Mutating a nanobody against a DUF2911 domain-containing protein

The target is a DUF2911 domain-containing protein from Bacteroidota.

Target sequence: MWGKRLLISAMFLSLLALVTTRAQEAAKPRPSPMAVTTVKYKDAYIKITYSQPLKRGREIFGSLVPYGQVWRLGANEATEITATKNISLNGFLLKAGTYSMFAIPQKDKWTIIINSELGLWGAYNYNYRLDVLRFDIPVQTTTGAIYEPFTLQFDQRNDVADLLILWDRIKLSIPVKFIN

Starting nanobody (numbered sequentially, like the target): DVQLVESGGGLVQPGGSLRLSCAASGRPLSDAATGWFRQAPGKAREFVVAIAPAGYTADAVSLEGRFTISRDNAKNTVYLQINSLRPEDTAVYYCASGREGSYGAYFSASSYAYWGQGTLVTVSS

Co-folded model of the target and the binder:
């Protein structure tokens, strides 16, 4: 009786080890994967967390992303920006903190929205009363390059950077400066 | 009907301070953004500062913190405190309010549906 119990216990422990190894396989990638972009100057940094949609041959602005409507600036969860110190965002003061980012696309300009509410899915629960900043950025066309997926990236020159919004042939550039 | 009435303009010395008021009727100012604009003689209307519905301010870094917006919800009034006044601050100052639910940029005059008549600030000279 003792030897049978010991053998059964050892077999169960071995089977549990095999099962736990296989059960820890990575989850399948989401269609619009999460991305993080950062920029750093001295002891200050900015981090943007977002999801990268793919157009997959579709028409984007005016169709997939309607003009004149609030858009999460990405996919899935709303885009979030964190600044560890006060910054200049398009010439406006943004205090250190974490914010959601949205946009309202138009043909020639986008209104960029910084909002104080976090953890939002898409723009479904967007509340304009919690907006921190709103400013317009002109739309540019990329020269020869096509961007897929939707991309946010920094182009830094010392204490200044351009936050680039890139998708397909569309480019926007938001001036950023580290305040000190 | 939304009406905005500015007051507090006048003649001040360089280096002085002034507080402008914008009293509103017809709707709570906190339901939309409120902005201050100014127009000097012969110049285009210029954005100064704005306050969001929740009380966040859109401050232009280039104005060096000399212009402070505040709102008193109980009085339905917005203020502009101007410190360290300079001759180039001479202008007519306008209060403007957006439509409820508007998504327009705070710095753009076209984002604001309701405007006061303006109040003149003259800095000595």
């Amino acid at each position: 009786m003792w030897g049978k119990r010991l053998l059964i216990s050892a077999m169960f422990l071995s089977l549990l080890a095999l099962v736990t190894t296989r059960a820890q396989e990575a989850a399948k990638p989401r269609p619009s994967p999460m991305a993080v972009t950062t920029v750093k100057y001295k002891d200050a940094y900015i981090k943007i967390t977002y999801s990268q949609p793919l157009k997959r041959g579709r028409e984007i602005f005016g169709s997939l992303v309607p003009y004149g409507q609030v858009w999460r600036l990405g996919a899935n969860e709303a885009t979030e920006i964190t600044a560890t110190k006060n910054i200049s965002l398009n010439g406006f003061l943004l205090k250190a903190g974490t914010y959601s980012m949205f946009a309202i696309p138009q043909k020639d300009k986008w209104t960029i929205i910084i909002n104080s509410e976090l953890g939002l899915w898409g723009a479904y629960n967007y509340n304009y009363r919690l907006d921190v900043l709103r400013f317009d950025i002109p739309v540019q066309t990329t020269t020869g390059a096509i961007y897929e997926p939707f991309t946010l990236q920094f182009d830094q020159r010392n204490d200044v950077a351009d936050l680039l919004i890139l998708w397909d042939r569309i480019k926007l550039s938001i001036p950023v400066k580290f305040i000190n | 009907d939304v009406q905005l009435v500015e007051s507090g303009g006048g003649l001040v010395q360089p280096g002085g301070s002034l507080r402008l008021s914008c009293a509103a009727s017809g709707r709570p100012l906190s339901d939309a953004a409120t902005g201050w604009f100014r127009q000097a003689p012969g110049k285009a209307r210029e954005f100064v500062v704005a306050i969001a519905p929740a009380g966040y301010t859109a401050d232009a870094v280039s104005l060096e913190g000399r212009f402070t917006i505040s709102r008193d919800n109980a009085k339905n009034t917005v203020y502009l405190q101007i410190n360290s006044l300079r001759p180039e601050d001479t202008a007519v100052y306008y209060c403007a309010s957006g439509r409820e639910g508007s998504y327009g940029a705070y710095f753009s005059a076209s984002s604001y549906a309701y405007w006061g008549q303006g109040t003149l600030v003259t800095v000595s000279s």

The structures and binding outcomes here are all computed predictions, with no measurements behind them.

1. After mutating glycine 104 to aspartate and tyrosine 106 to phenylalanine, predicted binding was far worse than that of the parent sequence. Both original CDR3 residues had made backbone hydrogen bonds to target Arg134, and Tyr106 had also packed against target Leu133 and Arg134. The variant had no reliable pose, so neither mutation could be singled out.

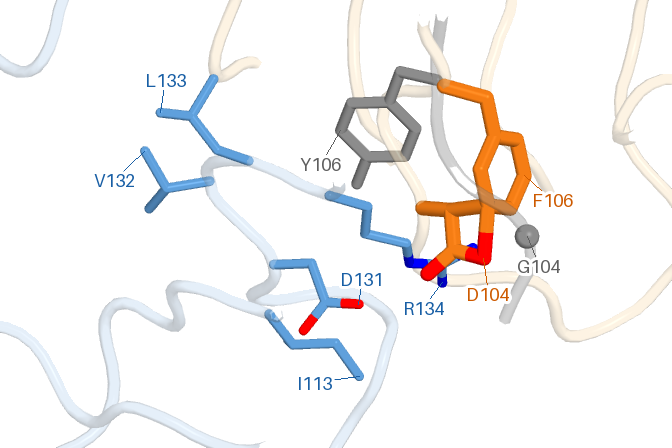
Glycine 104 to aspartate and tyrosine 106 to phenylalanine, overlaid on the parent's pose near target Leu133 and Arg134, with old side chains gray, new ones orange and target residues blue. These views use one predicted model apiece and draw its polar contacts as dashes; the text goes by what most predictions agree on, which may be fewer bonds.

2. Given glycine 98 to glutamine, the binder was expected to bind better. This CDR3 position had lacked any steady contact, whereas glutamine hydrogen-bonded to target Arg134. A neutral amide suits an arginine partner, and the new bond apparently outweighed lost contacts from binder Ser30 and Asp31 to target Arg129, and from binder Pro53 to target Tyr128. This became the parent sequence.

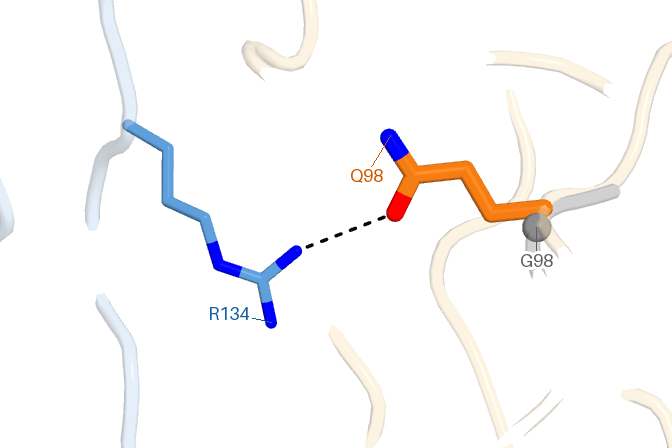
Glycine 98 to glutamine, with target Arg134.

3. With proline 53 to alanine and alanine 54 to tryptophan, the binder was predicted to bind far less avidly. In the parent's CDR2, Pro53 lay against target Arg129, while Ala54 formed a backbone-to-backbone hydrogen bond with it and touched target Leu130. No dependable complex emerged. Losing proline's rigidity or crowding the target loop with tryptophan could each have been responsible.

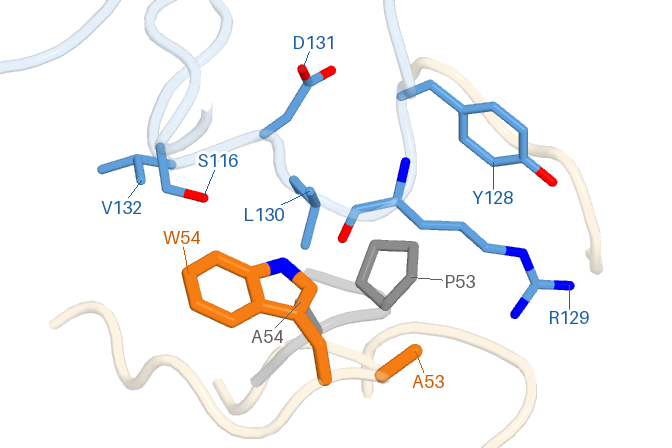
Proline 53 to alanine and alanine 54 to tryptophan, beside target Tyr128, Arg129 and Leu130.

4. Glycine 104 to glutamate with phenylalanine 107 to asparagine gave a large predicted improvement on the parent sequence. Glu104 kept the backbone bond to target Arg134. Asn107 still touched target Phe92 but gave up the phenylalanine's contact with target Phe135, and binder Ala58 now reached Phe92 too. The smaller residue may have let the binder settle differently, though these contacts hardly explained so large a gain. Both mutations were carried forward.

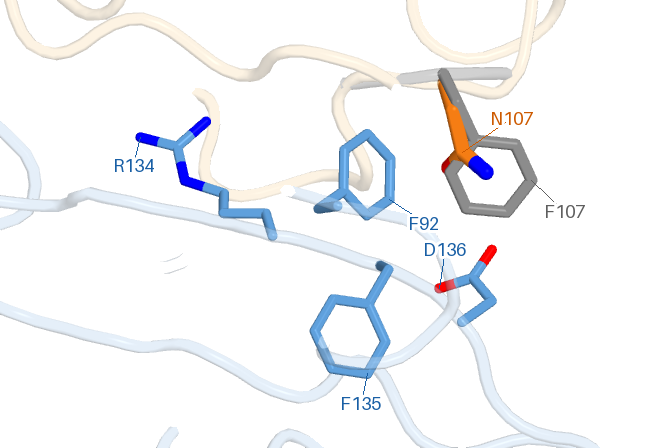
Phenylalanine 107 to asparagine, with target Phe92, Arg134, Phe135 and Asp136.

5. Under serine 102 to alanine, modelled binding was essentially unaffected. Either residue hydrogen-bonded to target Arg134 through the CDR3 backbone, which suggested that the serine hydroxyl was dispensable. The parent sequence was retained.

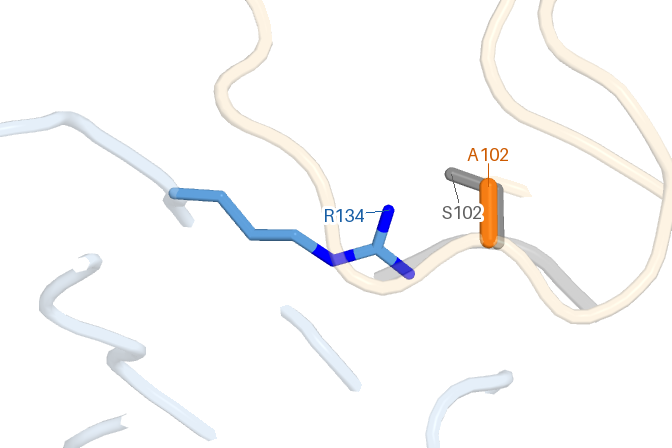
Serine 102 to alanine, next to target Arg134.

6. For the variant combining proline 53 to alanine and tyrosine 106 to aspartate, predicted affinity declined sharply, and no trustworthy pose was found. Pro53 had rested on target Arg129, and Tyr106 on target Leu133 and Arg134. A short, charged aspartate would be a poor substitute for that packing, but Ala53 had also been present in variant 3, so the cause stayed ambiguous.

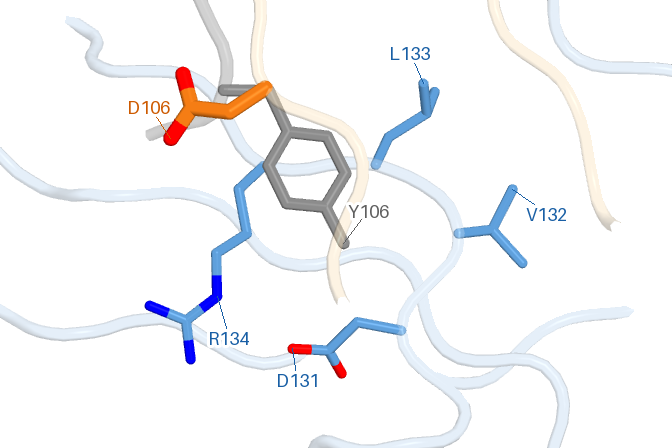
Tyrosine 106 to aspartate, with target Asp131, Val132, Leu133 and Arg134.

7. After aspartate 59 to glutamate and alanine 105 to phenylalanine, computed binding was much worse than the parent's. Asp59 in CDR2 had paired its backbone with that of target Leu93, and Ala105 in CDR3 had sat against target Phe135. The variant could not be placed with confidence. Glutamate can in principle make the same backbone bond, so the bulky ring was the likelier culprit, although it was not tested alone.

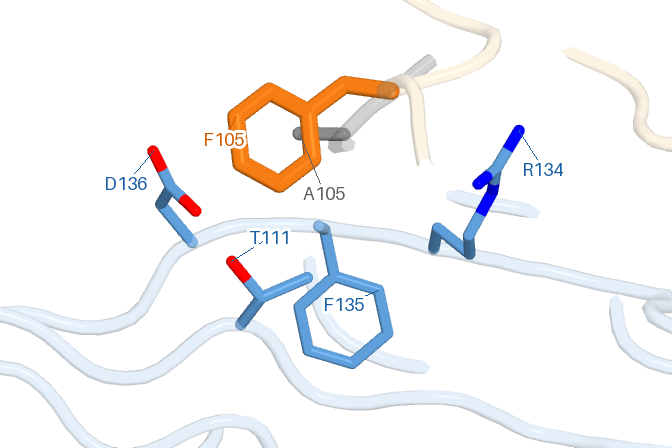
Alanine 105 to phenylalanine, near target Thr111, Arg134, Phe135 and Asp136.

8. Given aspartate 31 to threonine, the binder was expected to bind about the same. This CDR1 position lost its salt bridge to target Arg129 but kept its backbone hydrogen bond to target Tyr128. The charge pair seemed expendable, perhaps because binder Glu100 also paired with Arg129. Asp31 stayed in the parent sequence.

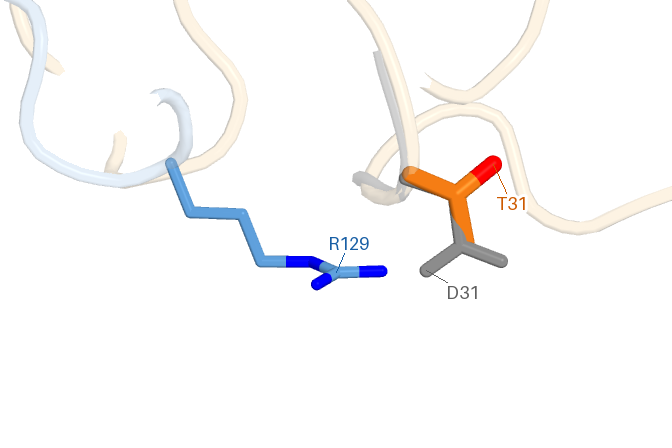
Aspartate 31 to threonine, beside target Arg129.

9. With alanine 58 to lysine and alanine 105 to lysine, the binder was predicted to bind much less avidly and had no convincing pose. The two methyl groups had touched target Phe92 and Phe135, respectively. Long, charged side chains probably fitted poorly at these close, nonpolar contacts. Together with variant 7, this hinted that position 105 had little room, though both variants carried a second mutation.

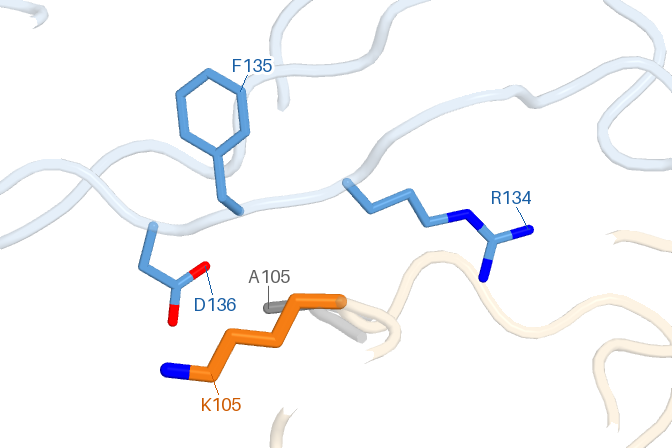
Alanine 105 to lysine, with target Arg134, Phe135 and Asp136.

10. Tyrosine 106 to leucine brought no real predicted change from the parent sequence, which was kept. Leucine preserved the packing against target Leu133 and Arg134 and the backbone pairing with Arg134, while binder Pro53 regained contact with target Tyr128. Neither the aromatic ring nor its hydroxyl appeared necessary, so a missing hydroxyl was an unlikely explanation for variant 1.

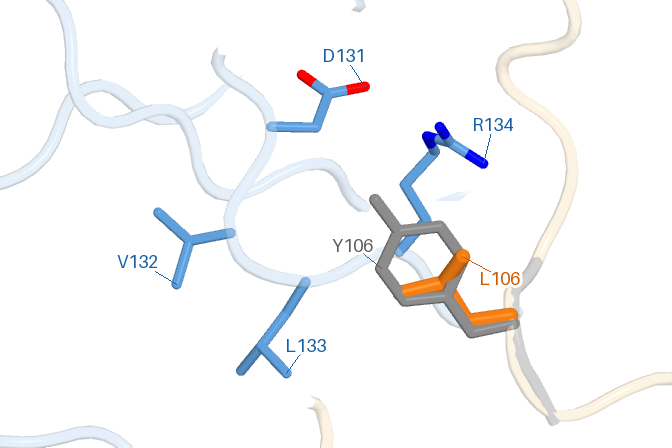
Tyrosine 106 to leucine, alongside target Leu133 and Arg134.

11. Under proline 53 to lysine, modelled binding was worse. Lysine still lay against target Arg129, but it brought two positive charges close together. Binder Ala54 lost its backbone bond to Arg129, and binder Asp31 lost both its salt bridge to Arg129 and its bond to target Tyr128. Repulsion and the loss of the proline ring may both have unsettled this patch.

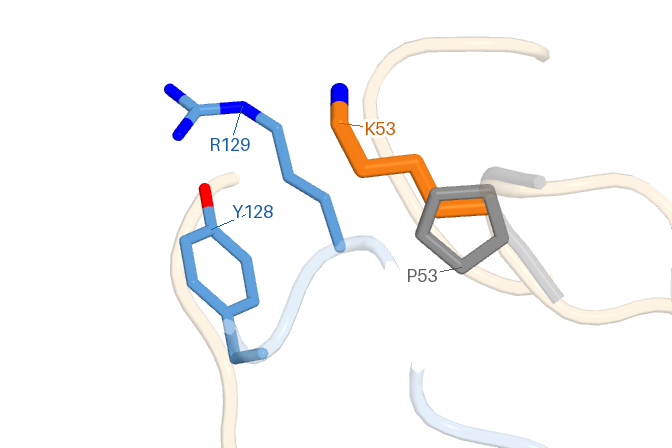
Proline 53 to lysine, with target Tyr128 and Arg129.

12. For the variant with tyrosine 103 to leucine and glutamate 104 back to glycine, predicted affinity improved. Tyr103 had contacted target Val70 and Ile104, whereas leucine packed against target Ile104, Tyr126 and Tyr128, plausibly a better fit to that hydrophobic cluster. Gly104 made the same backbone bond to target Arg134 as glutamate had. The mutations were not tested separately, and both entered the parent sequence.

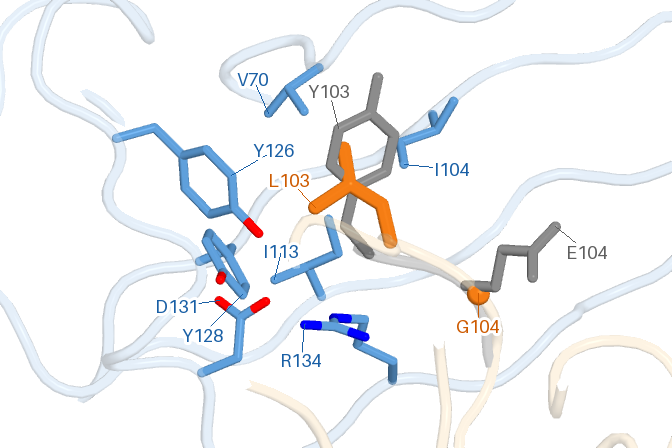
Tyrosine 103 to leucine and glutamate 104 to glycine, among target Val70, Ile104, Tyr126, Tyr128 and Arg134.

13. After serine 30 to valine and tyrosine 106 to arginine, computed binding was worse than that of the parent sequence. CDR1 position 30 only grazed target Arg129 either way. Arg106 kept the backbone pairing and added a hydrogen bond to the backbone of target Asp131, but it left target Leu133 and put a positive charge near target Arg134. Elsewhere, the binder's Asp31, Ala58 and Glu100 lost contacts with target Tyr128, Phe92 and Arg129, respectively. Repulsion and lost packing were plausible causes, though the valine could not be excluded.

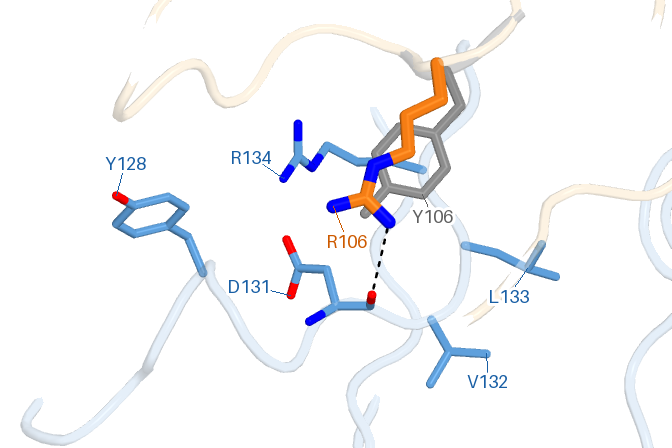
Tyrosine 106 to arginine, near target Asp131, Leu133 and Arg134.

14. Given tyrosine 56 to tryptophan and serine 108 to leucine, the binder was expected to bind much as before. In CDR2, tryptophan gave up the tyrosine's hydrogen bond to target Ser116, kept its packing on target Ser116 and Val132, and added target Tyr99, possibly an even trade. CDR3 position 108 remained only marginally in contact with target Asp136. Neither mutation was kept.

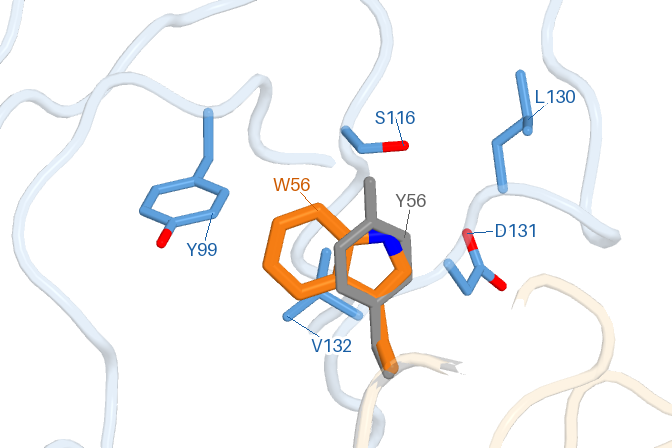
Tyrosine 56 to tryptophan, with target Tyr99, Ser116 and Val132.

15. With tyrosine 106 to proline, the binder was predicted to bind far less avidly, and no credible complex was obtained. Tyrosine, leucine and arginine had all paired their backbones with that of target Arg134. Proline has no amide hydrogen to donate and restricts backbone shape, so it probably disrupted this pairing, besides giving up the tyrosine's packing on target Leu133.

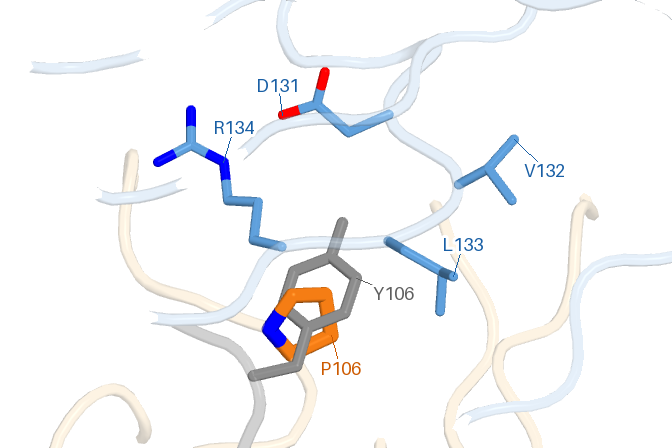
Tyrosine 106 to proline, beside target Leu133 and Arg134.

The best design was variant 12, which differed from the start by glycine 98 to glutamine, tyrosine 103 to leucine and phenylalanine 107 to asparagine. Its interface was modelled with confidence, and its predicted binding was far better than the starting nanobody's.

Final sequence: DVQLVESGGGLVQPGGSLRLSCAASGRPLSDAATGWFRQAPGKAREFVVAIAPAGYTADAVSLEGRFTISRDNAKNTVYLQINSLRPEDTAVYYCASQREGSLGAYNSASSYAYWGQGTLVTVSS

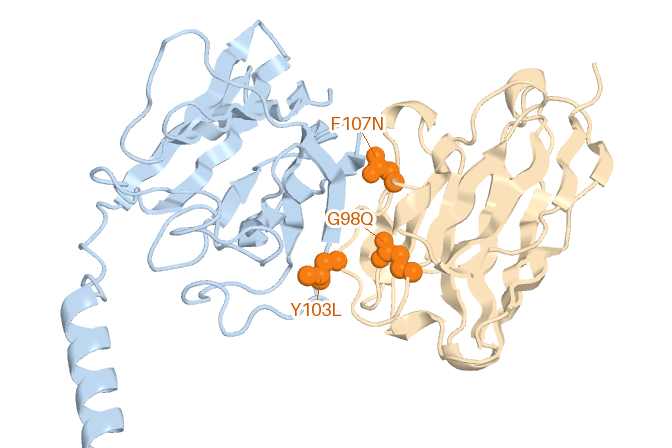
The final complex, with the target pale blue, the binder pale orange and side chains that differ from the start as orange spheres.

Overall, the predictions favored a binder that gripped target Arg134 and its strand with CDR3. Binder positions 102, 104 and 106 supplied backbone hydrogen bonds, and glutamine at 98 added another bond. Tyrosine or leucine suited 106, and alanine suited 105 against target Phe135. The best design also had leucine at 103, against target Ile104, Tyr126 and Tyr128, and asparagine at 107, against target Phe92, although each arrived with a second mutation.

Around that core, binder Pro53, Ala54 and Glu100 held target Arg129, and a large aromatic at 56 covered target Ser116 and Val132. Binder Phe47, Ala58, Asp59 and Val61 met target Gly91 to Leu93 through nonpolar packing and backbone bonds. Binder positions 31, 102 and 108 tolerated the changes tried. The predictions argued against proline at 106 and lysine at 53 and, less firmly because the mutations were paired, against either charge at 106, alanine at 53, and large side chains at 54, 58 or 105.